Nanobody mutations at the interface with a putative pterin-4-alpha-carbinolamine dehydratase

A leucine on an accessible beta strand lies in the middle of this site on the target, a putative pterin-4-alpha-carbinolamine dehydratase from Frankiaceae. All structures and binding effects described here are computed, and none has been checked by experiment.

Target sequence: MPTRLDNSAVSTSLEALPGWIGDADRLRLEILVDGDESTAIVDEVMRAADAMDHHPVVEHGPGTTVFTVWTHSAGGVTELDLELARRISAILRSSGVTF

Starting nanobody (VHH) sequence: QVQLVESGGGLVQAGGSLRLSCAASGRLDSKLNMGWYRQAPGKQRELVAAITSNGNTYYGDFVKGRFTISRGNAKNTVYLQMNSLSVEDTAVYYCAAFKVIVVVNGIASENNVLYWGQGTQVTVSS

Co-folded model of the target and the binder:
Amino acid sequence: MPTRLDNSAVSTSLEALPGWIGDADRLRLEILVDGDESTAIVDEVMRAADAMDHHPVVEHGPGTTVFTVWTHSAGGVTELDLELARRISAILRSSGVTF
Amino acid sequence: QVQLVESGGGLVQAGGSLRLSCAASGRLDSKLNMGWYRQAPGKQRELVAAITSNGNTYYGDFVKGRFTISRGNAKNTVYLQMNSLSVEDTAVYYCAAFKVIVVVNGIASENNVLYWGQGTQVTVSS
């Protein structure tokens, strides 16, 4: 059972996750991206999420995609969310994003 | 190599309008998104508007419906129609081309831009 992190631990961990914002409740990353590229990125993110058995919420707006991560069973952010955020960032770097 | 060339900047009275144009010289990947950033003296560059390769538009919060971005049929030209200009809009405006931009607290990072124009000055007088 992953342990919910407090706000201090999340704040410290976010120093190593440029582009991500959040607190002990959830982590969030927003990108401006076209629909075809968004689909490709989200497909790769969902494959990484499947490998962890841990998935982000993905929301689409006009020209935007938002990833939100937290652990429902813990009621907030855990080490699983930090690892998923790291994998999402790695996928974005391979797509040409510089943080 | 691709170069982005801006035009249409200049001096305008508050409440007035300008239309900026940006054309790519060379072959621009049609899958790239394009947009406009601006930089006022002593401030960070900020995204003004973007248009994705499939035509979706994004505007910075400060635009408040005053500006409209559009893209030419060949997708190598982007336009910014700026209406209801105020002194706070005075800045150098840069054309940009990009694939993906990270947005933090409503502010789009300039670090993800692949190609920059040289900039065109917009000066709004009171």

Numbering is sequential along each chain and follows no antibody scheme. The target's leucine is Leu32, flanked by the acidic Glu30 and Asp34. In the starting model, the binder's CDR3 pairs with the backbone of this strand while CDR2 lies against Asp34. Each variant is made from, and compared with, the parent sequence, meaning the best design up to that point.

Carrying N54H+F98I, the binder is predicted to attach to the target far less firmly. In the parent, Asn54 of CDR2 grazes target Asp34 and Gly35, and Phe98 of CDR3 just reaches target Leu32. The variant cannot be placed reliably on the target, so it offers no contacts to interpret, and this comparison cannot separate the two mutations. Both are dropped.

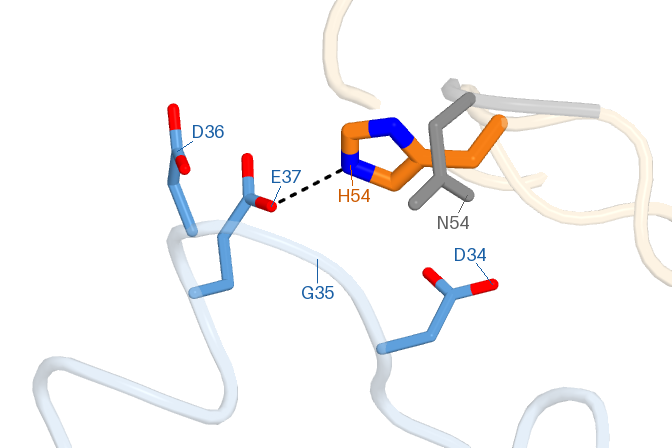
N54H near target Asp34, Gly35, Asp36 and Glu37, with the old side chain in gray, the new one in orange and target residues in blue. In every panel, a dashed line is a polar contact in that particular model; only those that persist from model to model count as bonds in the text.

According to the prediction, N56G makes the binder better at holding the target. Asn56 in CDR2 rests against target Pro62, whereas glycine only brushes the neighboring Gly63. Since the gain comes with less contact, glycine may relieve crowding or allow a more comfortable backbone turn. N56G enters the parent sequence.

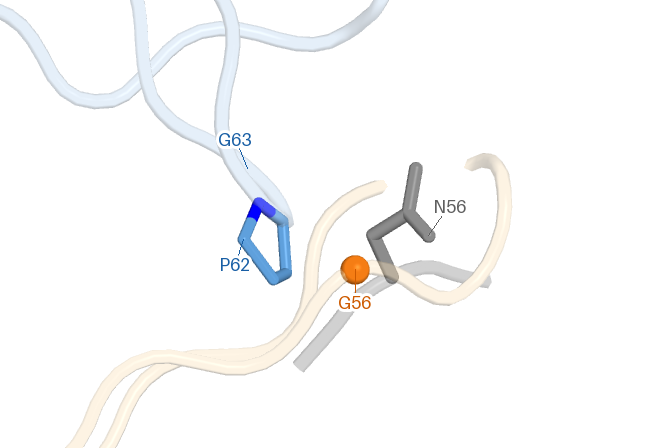
N56G beside target Pro62 and Gly63.

Predicted affinity for the target decreases following Y58D+I101M. At position 58 in CDR2, aspartate still touches target Leu32 and Thr64, as the tyrosine does, but it brings a negative charge close to target Glu30. Met101 in CDR3 keeps the isoleucine's backbone hydrogen bond and packing with Leu32, while hydrogen bonding to target Asp34 passes from binder Ser53 to Thr52 and Asn54. Charge repulsion is a plausible cause, though neither mutation is tested alone. The parent stays.

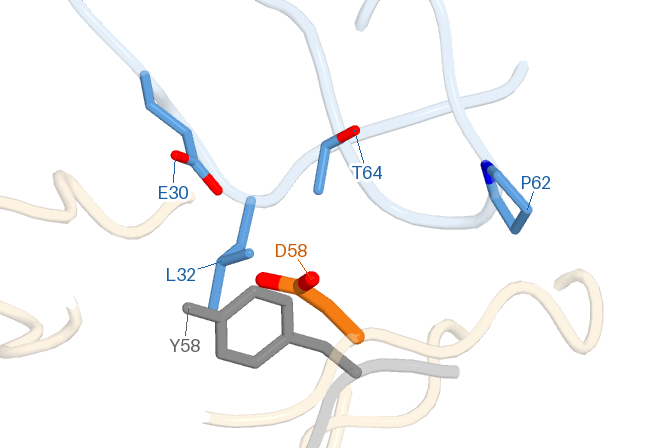
Y58D among target Glu30, Leu32, Pro62 and Thr64.

Given N33K+N54Y, binding is expected to be diminished. Both binder asparagines make only glancing contacts in the parent. Lys33 in CDR1 now lies against target Val33 and forms a salt bridge with Glu37, and Tyr54 covers the target from Asp34 to Asp36. Binder Thr52 and Gly56 replace Ser53 in hydrogen bonding to Asp34. These mostly favorable-looking contacts do not explain the loss, and the pair is not kept.

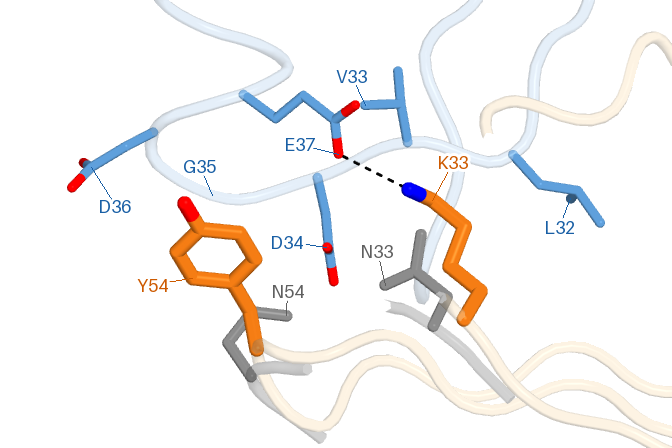
N33K+N54Y along the target stretch from Leu32 to Glu37.

Of the parent sequence and the F98I variant, the better predicted binder is the parent, by a wide margin. Binder Phe98 has only marginal contact with target Leu32, yet with isoleucine there no dependable complex emerges. The ring may support the shape of CDR3 from its base. This mutation alone could account for the N54H+F98I result, and Phe98 stays.

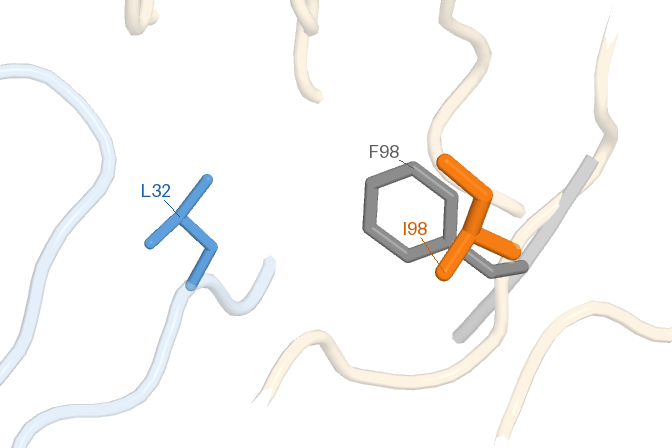
F98I next to target Leu32.

With I101V, the binder is predicted to attach about as firmly as before. Valine keeps both the backbone hydrogen bond and the packing with target Leu32, and binder Asn112 picks up contact with target Val97 and Thr98. Both side chains are beta-branched and suit a strand, so isoleucine's extra carbon appears dispensable. The parent retains Ile101.

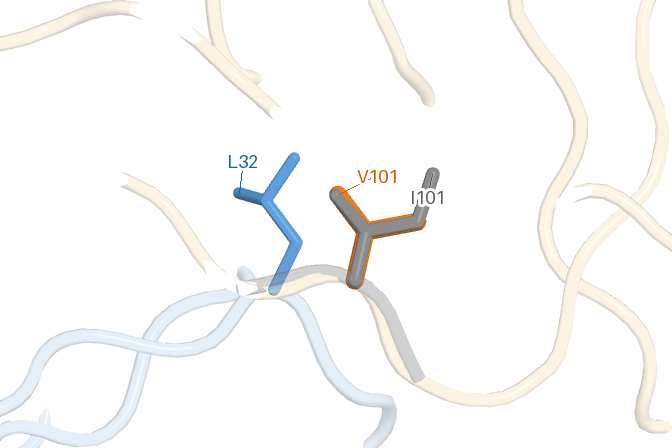
I101V alongside target Leu32.

The prediction is that G56K+N111D makes the binder much worse at holding the target. Lys56 skims target Pro62 as well as Gly63, and Asp111 in CDR3 keeps the asparagine's faint contact with target Thr98 but not with Phe99. Elsewhere, binder Ile101 and Val103 lose their packing against target Leu32, although Ala50 gains some. A disturbed fit along the strand may be responsible, and either mutation could cause it. Neither is carried forward.

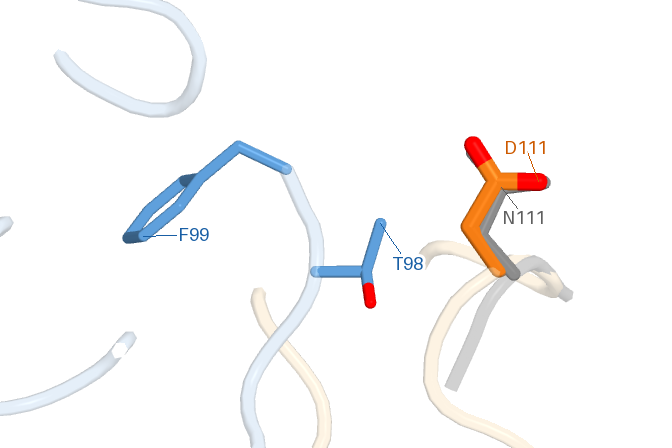
N111D near target Thr98 and Phe99.

Relative to the parent sequence, computed affinity falls sharply following I101V+A108P. In the parent, Ile101 pairs with target Leu32 and Ala108 of CDR3 lightly touches it, but the variant has no trustworthy bound arrangement. Because I101V alone is neutral, suspicion falls on the proline, which removes a backbone hydrogen bond donor and may distort CDR3. The parent is unchanged.

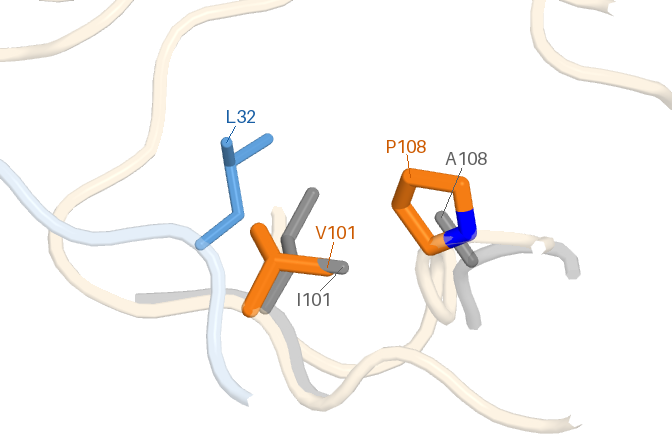
I101V+A108P around target Leu32.

Given V103N+V104Q, the model expects improved binding. Asn103 in CDR3 preserves the valine's backbone hydrogen bond with target Glu30 and its packing against Glu30 and Leu32, and adds a hydrogen bond to Glu30. Where Val104 meets only target Gly19, glutamine also reaches Ile21 and hydrogen bonds to the Gly19 backbone. Binder Thr52 and Asn54 take over from Ser53 at target Asp34. The added contacts may explain the gain, but neither mutation can be credited separately. Both join the parent sequence.

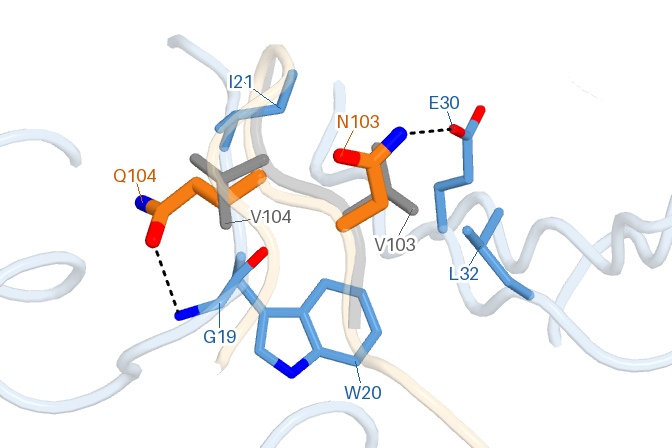
V103N+V104Q with target Gly19, Trp20, Ile21, Glu30 and Leu32.

Between this parent and its N103I variant, the better predicted binder is the variant. Isoleucine gives up the side-chain hydrogen bond to target Glu30 while keeping the backbone pairing and the packing against Glu30 and Leu32. Binder Ala50 and Phe98 close in on Leu32 as the Ile101 side chain eases away, and Ser53 again supplies the bond to target Asp34. A sizable hydrophobic, strand-favoring residue seems worth more here than the polar contact. Ile103 is carried forward.

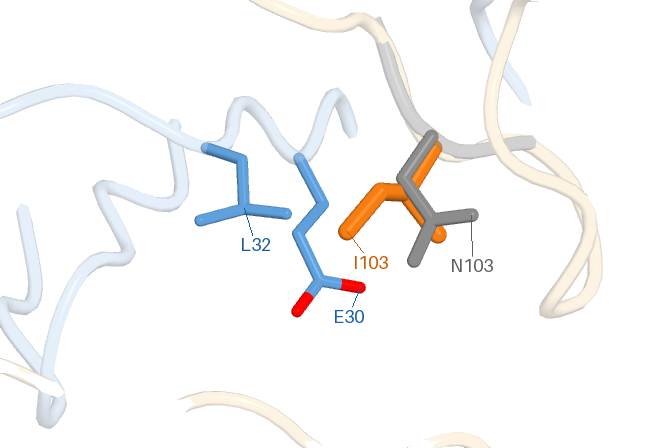
N103I against target Glu30 and Leu32.

Carrying N105I, the binder is expected to attach much less firmly. Asn105 in CDR3 hardly reaches target Ile21, and isoleucine settles against it. However, binder Gln104 loses its hydrogen bond to the target backbone, made at Trp20 in this parent, and Asn112 loses its packing with target Val97 and Thr98. The local hydrophobic contact may come at the cost of shifting the rest of the loop. Asn105 stays.

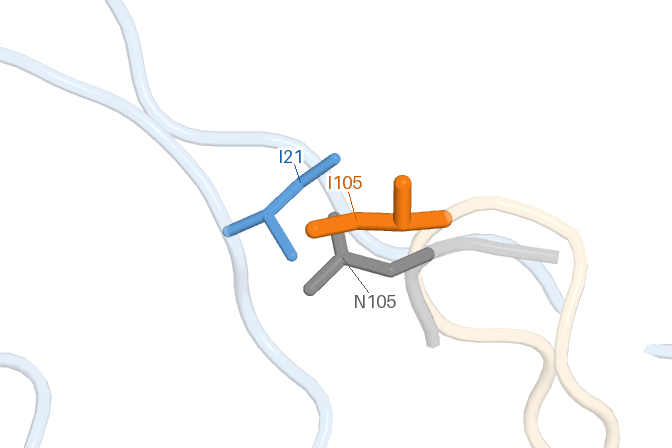
N105I beside target Ile21.

According to the model, F98N leaves the binder far worse at holding the target. Binder Phe98 sits against target Leu32 in this parent, whereas asparagine finds no lasting contact. Binder Ala50 and Ile103 also come away from Leu32, although Ile101 regains it and Asn111 bonds to the backbone of target Phe99. Together with F98I, this suggests that the aromatic ring organizes the packing around the leucine. The mutation is discarded.

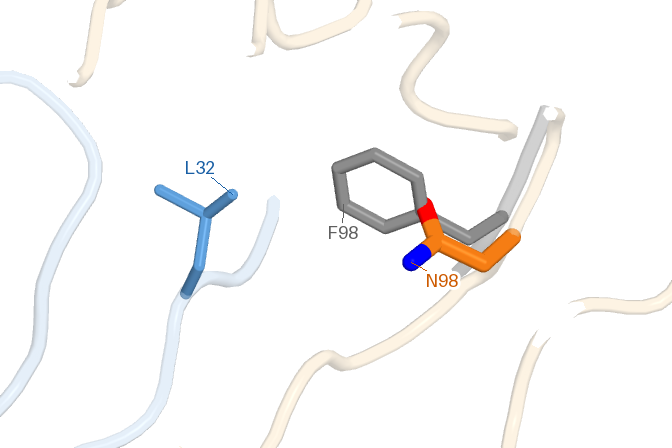
F98N near target Leu32.

Predicted affinity is roughly maintained when I101V is made in the current parent sequence. Isoleucine and valine both form the backbone hydrogen bond with target Leu32, and neither adds side-chain packing here. As before, the position seems to contribute mainly through its backbone. Ile101 remains.

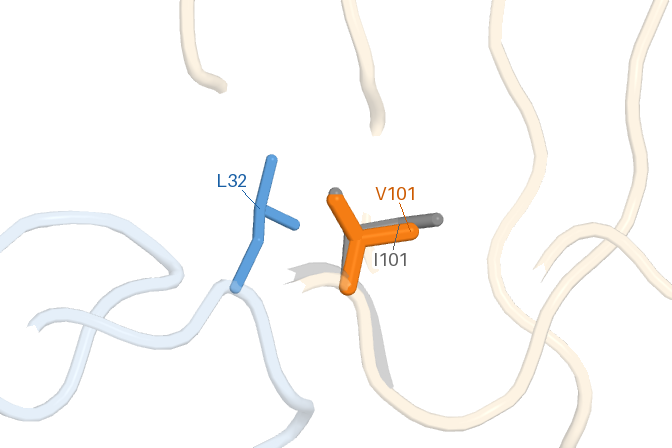
I101V opposite target Leu32.

With S53Y+N54S, binding is expected to improve. In the parent, Ser53 hydrogen bonds to target Asp34, and Asn54 to the backbone of target Gly35. In the variant, Tyr53 and Ser54 both bond to Asp34 through their backbones, joined by the side chains of Ser54 and Thr52. CDR2 thus appears to cup the aspartate with amide and hydroxyl donors, which suit a carboxylate. The two mutations are not tested apart, and both enter the parent sequence.

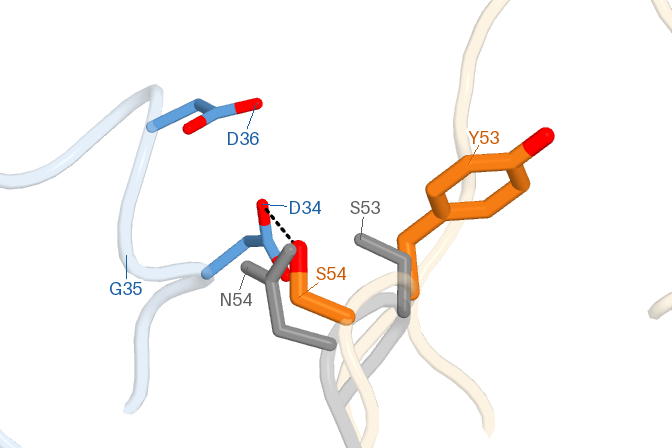
S53Y+N54S by target Asp34, Gly35 and Asp36.

Of the parent sequence and the Q104V variant, neither is clearly the better predicted binder. Valine still meets target Gly19 but lacks the glutamine's contact with Ile21 and its hydrogen bond to the Trp20 backbone. Binder Asn105 moves against Ile21, which may compensate. The glutamine's hydrogen bond seems unnecessary in this background, though the parent keeps Gln104.

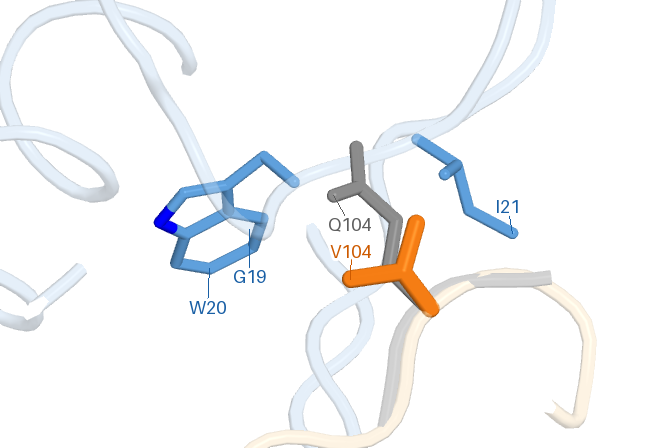
Q104V with target Gly19, Trp20 and Ile21.

Carrying K31R, the binder is predicted to attach with about equal firmness. Lys31 in CDR1 only approaches target Asp36, while arginine forms a salt bridge with it. At the rim of an interface, competition from water may leave such a pair with little net benefit. Lys31 is retained.

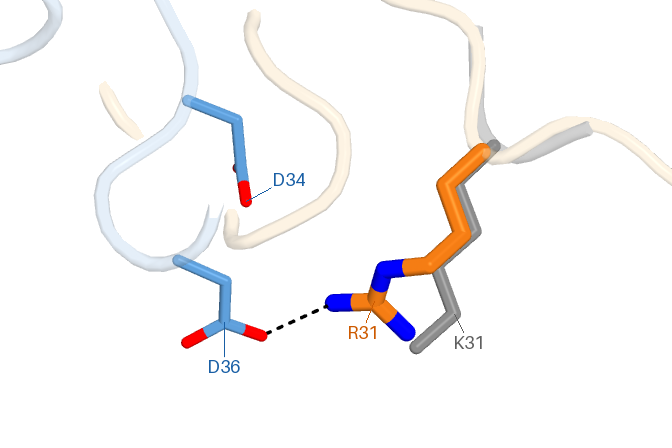
K31R near target Asp34 and Asp36.

The best design overall is S53Y+N54S+N56G+V103I+V104Q relative to the start. It is predicted to bind far better than the starting nanobody, and its interface is modeled with confidence.

Final sequence: QVQLVESGGGLVQAGGSLRLSCAASGRLDSKLNMGWYRQAPGKQRELVAAITYSGGTYYGDFVKGRFTISRGNAKNTVYLQMNSLSVEDTAVYYCAAFKVIVIQNGIASENNVLYWGQGTQVTVSS

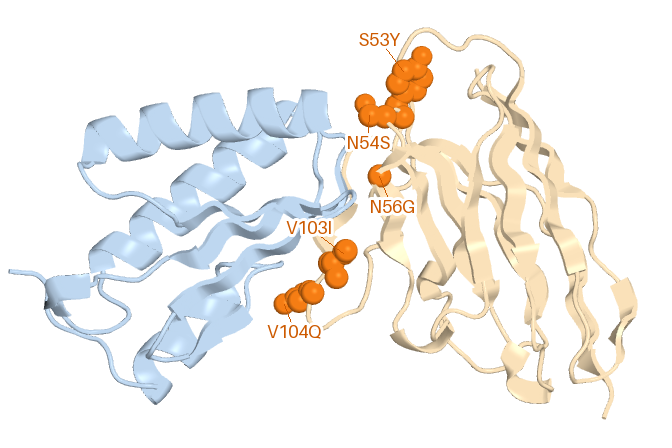
The whole final complex, with the target in pale blue, the binder in pale orange and side chains that differ from the start as orange spheres.

The predictions favor a binder that pairs CDR3 with the target's strand and surrounds target Leu32 with nonpolar side chains. Binder positions 101 and 103 supply the backbone pairing, with isoleucine or valine serving equally at 101 and isoleucine preferred over asparagine at 103. Ala50, Tyr58 and Phe98 complete the packing around the leucine, and phenylalanine is strongly favored over both replacements tried at 98. Binder Val100 and Val102, never varied here, cover target Ile31, Val33, Val97 and Phe99, while position 104 accepts glutamine or valine. In CDR2, the favored arrangement has Thr52, Tyr53 and Ser54 directing backbone and hydroxyl donors at target Asp34, with glycine at 56.

The predictions argue against losing the ring at binder position 98 and against isoleucine at 105. From paired mutations, and so less certainly, they also disfavor proline at 108, an acidic residue at 58 near target Glu30, and the combinations G56K+N111D and N33K+N54Y. An added salt bridge or hydrophobic contact at the edge of the site does not by itself bring better predicted binding.